Q: The target is the effector binding domain of a bacterial transcription activator from Planctomycetaceae: MQEFKVIPHQSIGPIHLGMLRDNVRQIFGYPNSVEQAHVKWGIHWPDRDFFFRNAFQVTYNSEFEVTHIEVASEPDYVVTFAGINVHTANPREVIAALEKLAPVDNEFREYPVNLWSPDLDLNLFRSQTNDGNFETIGISIPTS

The starting binder is a nanobody, numbered sequentially along its chain: EVQLVESGGGLVQAGGSLRLSCVASGIDFLSDYVAWYRQPPGNERDWVATIIETVEVYADSVKGRFTVSRDNAKNTLYLQMNSLEPEDTATYYCWDLDYDIWGQGTLVTVSS

Modelled complex:
């Protein structure tokens, strides 16, 4: 059982923002599935690799550098943020820790189902509006 | 008993600089998750900056002017404040996530 720490602006577990795709694949091996970059409906869809039964998603820019990491619950690892198990802890505890470290955008689209922390470039997602546990946590390269 | 003690506040003219210190006692070292907040006179406490392990994040109002840092050997958190403005006038507090404690604060007054 591996622990993958979420460090905003830096990494989730061994995968770092800015890392080359080839290095990601050296660490995790061949991905379970791959989405190639394409344009559909006027929207640019990036290159993505999926690992660990598609739970660990890595998004790349056109230079094949990691720009976003999004991680769901998976039996082979535990995801922690601020010492808290993101996927199994009470979601109020996760939110409270996040809010103490930096503000959460309470006016973000789909708040509180999709929480956005702009200063940390961090998102938390859950599909249920009734205070269900978070399903994924993600980090992105800083925009500034 | 775990305590945080802020120091380094004072009166400074606009455009000046100050360095605040936050010393932890009663623990071996500050946690990996520490922050600075400030409370302007008559207002609520506002977030200023946070260290998450080695990553530093700042409120927009202080980016480029303030730098947060830590010295684990001295069990001390620092806030270097440059290009101070009257709007930076506040009592500054440090905070530690693991112990969920605040210091008593240090007053910074920026005059025009």
């Amino acid at each position: 059982m591996q622990e993958f720490k979420v460090i905003p602006h830096q990494s989730i577990g061994p995968i770092h923002l800015g890392m080359l795709r080839d290095n990601v694949r050296q660490i995790f091996g061949y991905p379970n599935s791959v989405e190639q970059a394409h344009v559909k409906w006027g929207i640019h869809w990036p290159d993505r690799d999926f690992f660990f039964r598609n739970a660990f998603q890595v998004t790349y820019n056109s230079e094949f550098e990691v720009t976003h990491i999004e991680v769901a619950s998976e039996p082979d690892y535990v995801v922690t943020f601020a010492g808290i198990n993101v996927h199994t802890a009470n979601p109020r505890e996760v939110i409270a820790a996040l809010e103490k470290l930096a503000p959460v955008d309470n006016e973000f689209r789909e708040y509180p189902v999709n929480l956005w922390s702009p200063d940390l470039d961090l998102n938390l997602f859950r599909s249920q509006t009734n205070d269900g546990n978070f399903e994924t946590i993600g980090i992105s390269i800083p925009t500034s | 008993e775990v305590q945080l003690v802020e120091s380094g506040g004072g009166l400074v003219q606009a455009g000046g600089s100050l360095r605040l210190s936050c010393v932890a006692s009663g623990i071996d070292f500050l946690s990996d998750y520490v922050a600075w907040y400030r409370q302007p006179p008559g207002n609520e406490r506002d977030w200023v900056a946070t260290i998450i392990e080695t990553v530093e994040v700042y409120a927009d109002s202080v980016k480029g002017r303030f730098t947060v840092s830590r010295d684990n050997a001295k069990n001390t958190l620092y806030l270097q404040m440059n290009s101070l403005e009257p709007e930076d006038t506040a009592t500054y507090y440090c905070w530690d996530l693991d112990y969920d404690i605040w210091g008593q604060g240090t007053l910074v007054t920026v005059s025009s």

Where do they meet?

A: The site spans the target's K5 to Q10, loop residues F81 to G83, the helix and loop from A97 to P103, and D119 and L120. All structures and binding effects here are computed, not measured.

Q: What does the first trial, F29S/I52Y/V57I, do to the binder?

A: F29 in CDR1 has no steady contact. In CDR2, I52 packs against target P8 and L120, and V57 against H9, D119 and L120. Predicted affinity is higher, making this the running best. Y52 hydrogen-bonds to the backbone of target V6 and A82 and packs against both, plus I7, P8, F81 and L101. S29 and I57 leave their positions' contacts unchanged, while binder Y33 loses target L101. The tyrosine plausibly drives the gain, though three mutations come together.

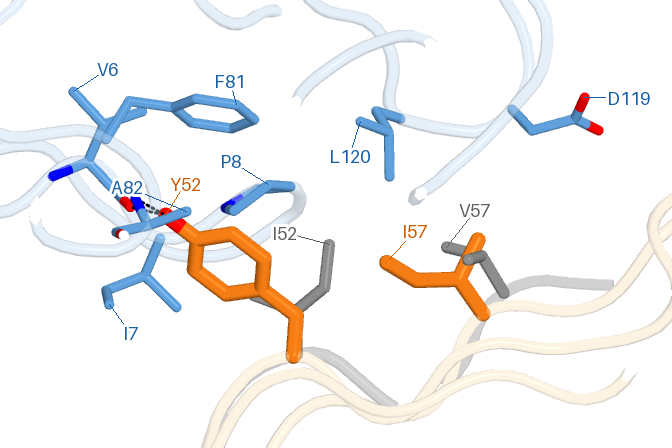
I52Y and V57I near target P8, F81 and L120, with old side chains gray, new ones orange and target residues blue. These views use one predicted model apiece and draw its polar contacts as dashes; only those that persist from model to model count as bonds in the text.

Q: What about Y52M?

A: It replaces the tyrosine bridging target V6 and A82. The mutation is predicted to destabilize the complex greatly, and no reliable pose emerges. Methionine lacks both ring and hydroxyl, which probably matter here.

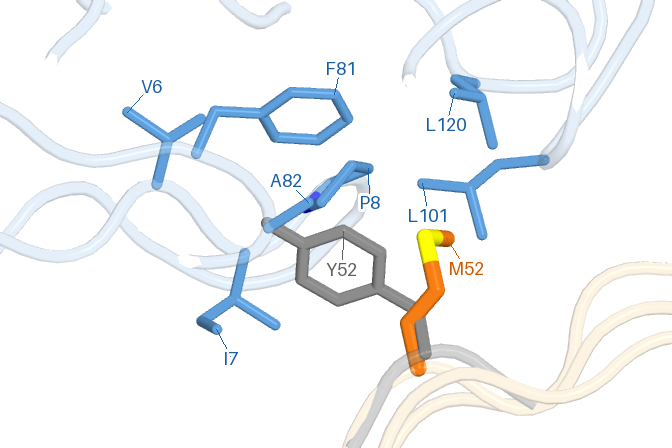
Y52M with target V6, P8, F81 and A82.

Q: And L30I/Y52I/I57V?

A: L30 has no steady contact; the other two mutations undo Y52, with its backbone bonds, and I57, beside target L120. Predicted affinity is lower. I52 reaches only target P8 and L120, and binder W47 loses its packing on target L101. New contacts from binder Y33, T54 and V55 apparently cannot compensate.

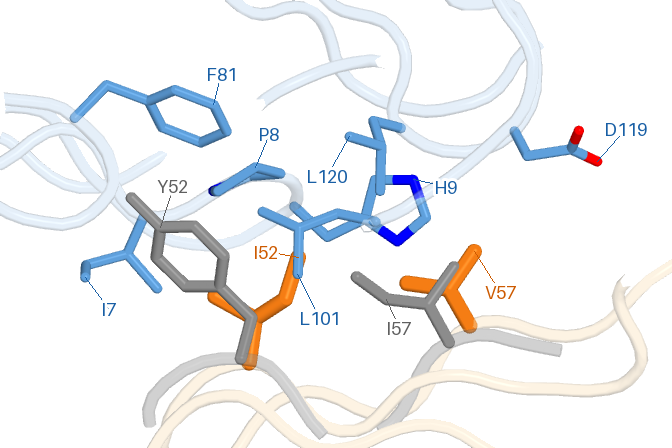
Y52I and I57V with target P8, H9, D119 and L120.

Q: How does E56L fare?

A: E56 in CDR2 has no lasting target contact. Predicted affinity is essentially unchanged, and the mutation is not kept. Leucine finds no partner either, which likely explains the indifference.

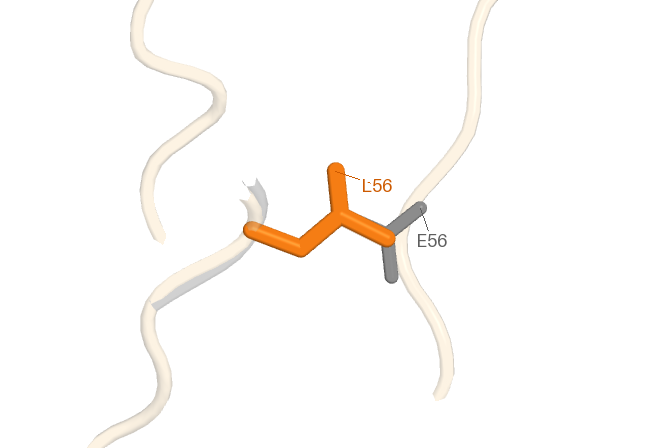
E56L, with no target residue close enough to draw.

Q: What happens with A35W/V55N/W95D?

A: A35 in CDR1 grazes target K100, V55 in CDR2 brushes I7 through Q10, and W95 in CDR3 packs against K100. Predicted affinity is far lower, with no dependable pose. Crowding at 35, polarity at 55 or the lost ring at 95 could each contribute.

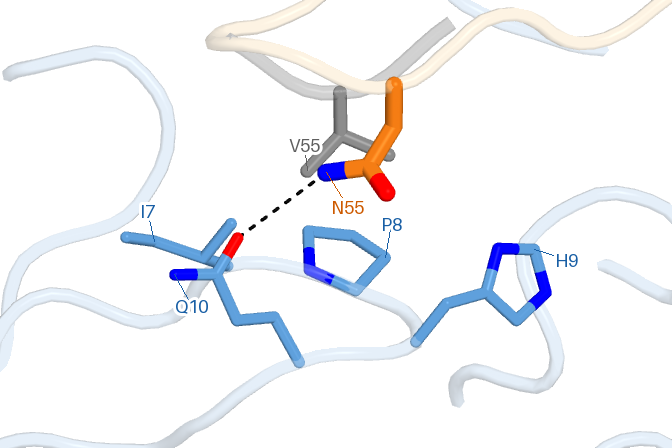
V55N with target I7, P8, H9 and Q10.

Q: And A35F alone?

A: The same alanine lightly touches target K100. Phenylalanine is predicted to destabilize the complex severely, leaving the pose uncertain. As with tryptophan, there may be no room for a ring.

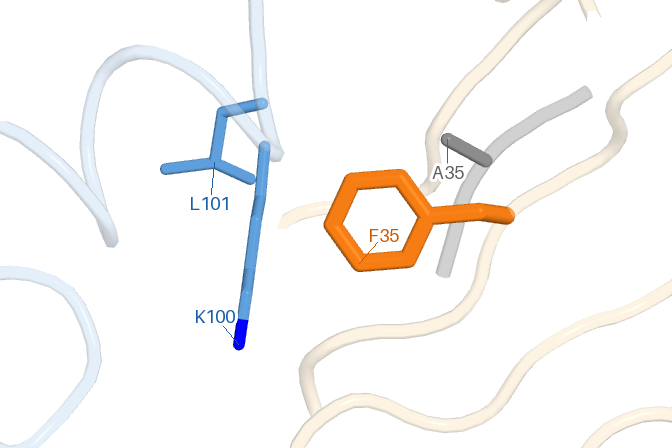
A35F with target K100 and L101.

Q: What does D100Q do?

A: Binder D100 in CDR3 forms a salt bridge with target K100. The mutation is predicted to stabilize the complex and joins the running best. Q100 makes no steady contact, but binder L97 now packs against target L101. Perhaps the loop settles better without the bridge; an exposed ion pair often gains little because both charges must shed water.

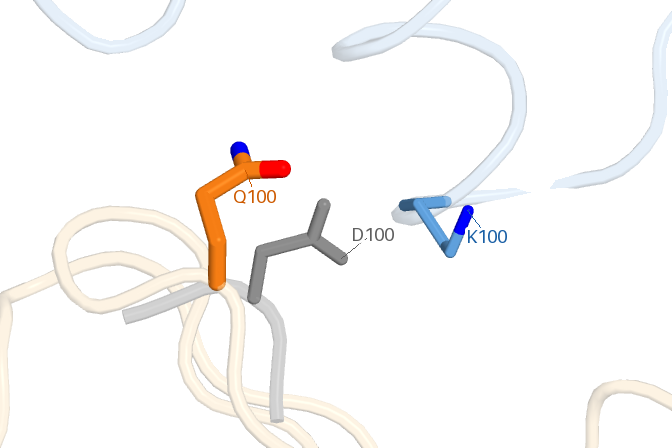
D100Q with target K100.

Q: How about D96E?

A: D96 in CDR3 has no steady target partner. Predicted affinity is higher, so E96 is carried forward. It has no partner either, while neighboring L97 trades target L101 for A82. An indirect adjustment of the loop is possible, but the contacts do not settle the cause.

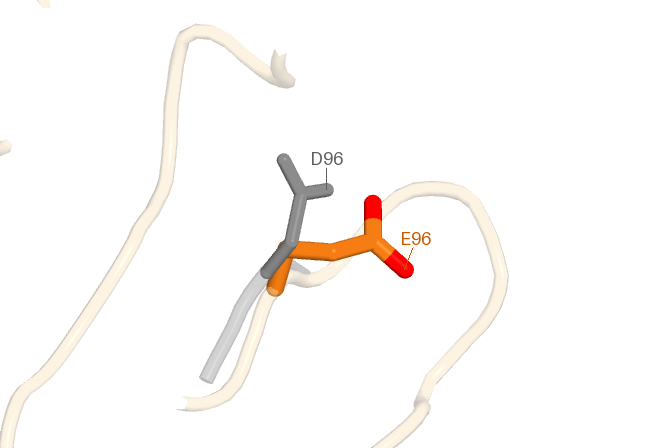
D96E, with no target residue within drawing range.

Q: What does E56L do on this background?

A: E56 still makes no steady contact. The mutation is predicted to leave stability about the same and is set aside. L56 again engages nothing on the target.

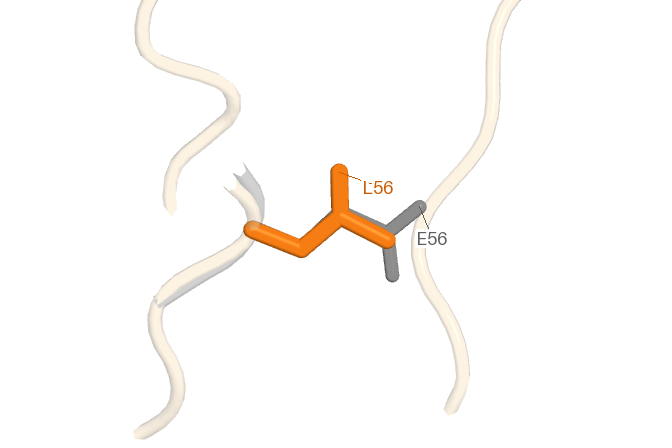
E56L, with no target residue near enough to show.

Q: And Y52R?

A: Y52 bonds to the target backbone and packs among P8, F81 and L101. Predicted affinity is much lower, and the binder cannot be placed confidently. Arginine can donate hydrogen bonds, but its charge probably suits this largely nonpolar pocket poorly.

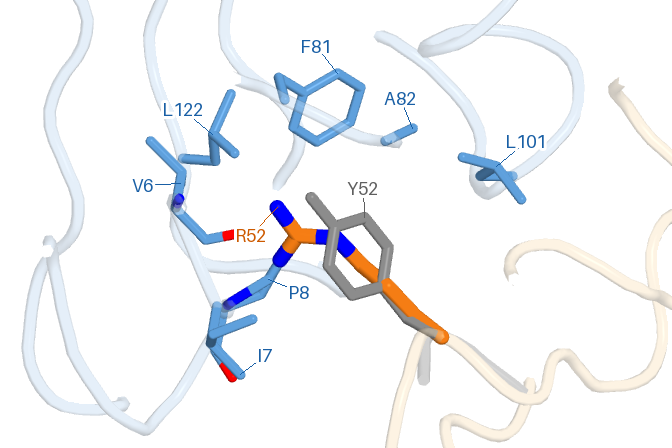
Y52R laid onto the earlier design's pose, with target V6, P8, F81 and L101.

Q: What comes of V55M/I57R/W95Y?

A: V55 skims target I7 through Q10, I57 rests on D119 and L120, and W95 on K100 and L101. Together the mutations are predicted to destabilize the complex heavily, with no trustworthy pose. Three nonpolar contacts are altered at once, so none can be singled out.

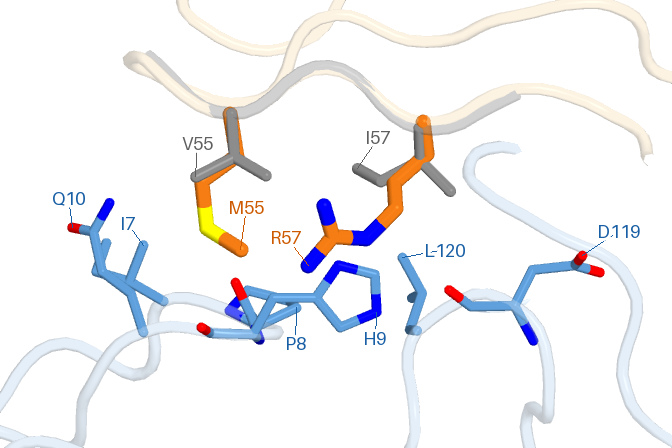
I57R and V55M laid onto the earlier design's pose, with target H9, Q10, D119 and L120.

Q: How about L97I?

A: Binder L97 in CDR3 packs against target A82 and A97. Predicted affinity is far lower. I97 only grazes those alanines and target L101. Isoleucine branches closer to the backbone, which probably spoils the fit despite its equal size.

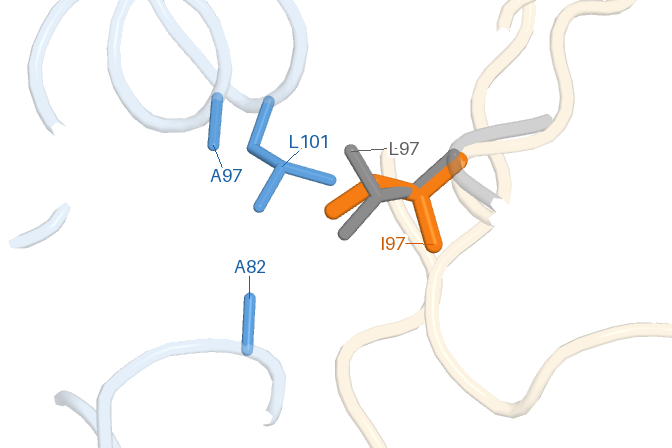
L97I with target A82, A97 and L101.

Q: And V55T?

A: V55 lies lightly against target I7 through Q10. Threonine is predicted to destabilize the complex sharply, and the pose becomes unreliable. The shapes are similar, so added polarity may be responsible, though such faint contacts hardly explain so large an effect.

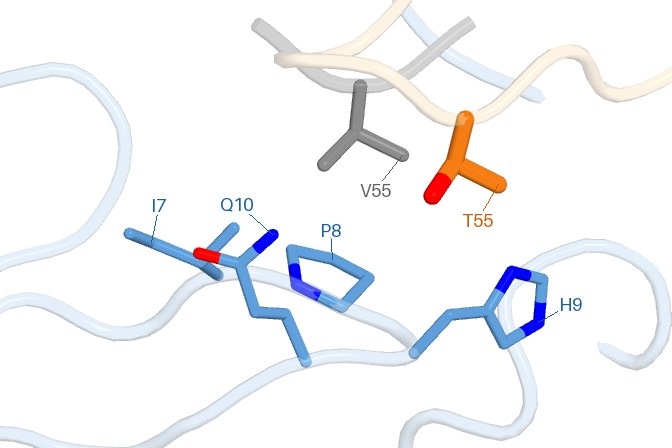
V55T with target I7, P8, H9 and Q10.

Q: What does T50R do?

A: T50 in CDR2 packs against target L101 and hydrogen-bonds to its backbone. With arginine, predicted affinity is much lower and no convincing pose appears. A long, charged side chain likely cannot fit where the small hydroxyl does.

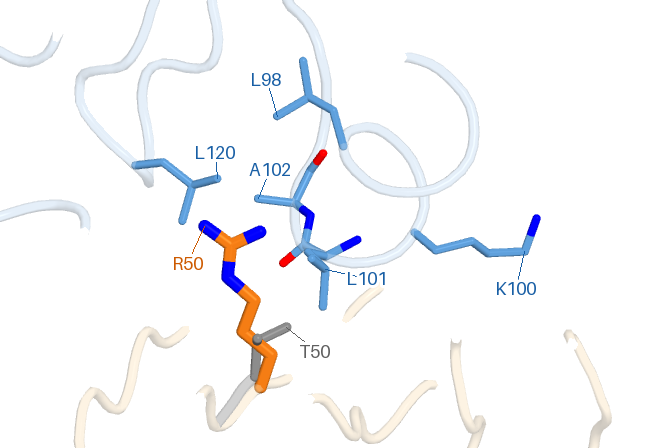
T50R laid onto the earlier design's pose, with target K100, L101 and L120.

Q: What about Y58Q?

A: Y58 in CDR2 makes only glancing contact with target D119. The mutation is predicted to destabilize the complex greatly, leaving the binder's placement in doubt. The contacts do not explain this; the ring may support the nanobody's own structure.

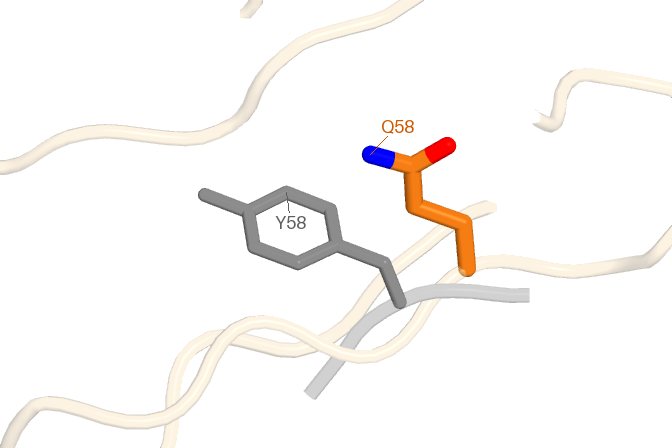
Y58Q, with no target residue close enough to draw.

Q: And T50L?

A: This replaces the threonine bonded to target L101. Predicted affinity is again far lower, without a reliable pose. Leucine and arginine both add bulk and remove the hydroxyl, so either change could underlie the losses.

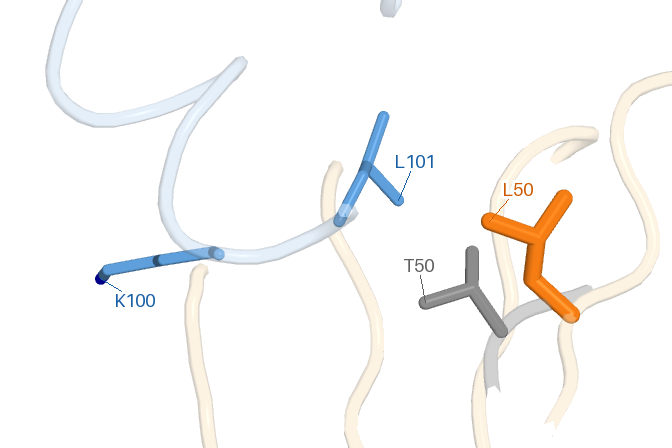
T50L with target K100 and L101.

Q: Which design is best overall?

A: The one carrying F29S/I52Y/V57I/D96E/D100Q. Its modelled interface is confident, and its predicted affinity is far higher than the starting design's: EVQLVESGGGLVQAGGSLRLSCVASGIDSLSDYVAWYRQPPGNERDWVATIYETVEIYADSVKGRFTVSRDNAKNTLYLQMNSLEPEDTATYYCWELDYQIWGQGTLVTVSS

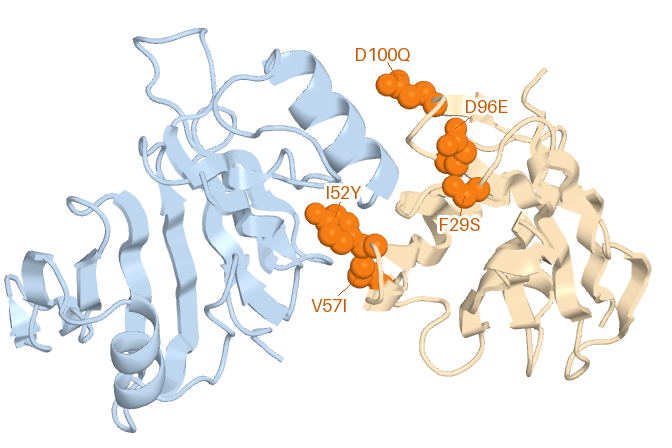
The final complex, with the target pale blue, the binder pale orange and side chains that differ from the start as orange spheres.

Q: What does this target want from a binder?

A: The predictions favor nonpolar packing anchored by hydrogen bonds to the target's backbone. That means tyrosine at binder position 52, bridging target V6 and A82, a small hydroxyl-bearing threonine at 50 against target L101, and leucine at 97 against target A82 and A97. Binder Y37, W47 and W95 hold the target's K100 to P103 stretch, I57 covers D119 and L120, and E53 pairs with K5, though none of these is tested alone.

In CDR3, the predictions prefer glutamate at 96 and glutamine at 100 to aspartate, even at the cost of a salt bridge. Position 56 tolerates either glutamate or leucine. They disfavor rings at 35, bulk at 50, methionine or arginine at 52, and isoleucine at 97, and they favor keeping V55 and Y58, however light their contacts look.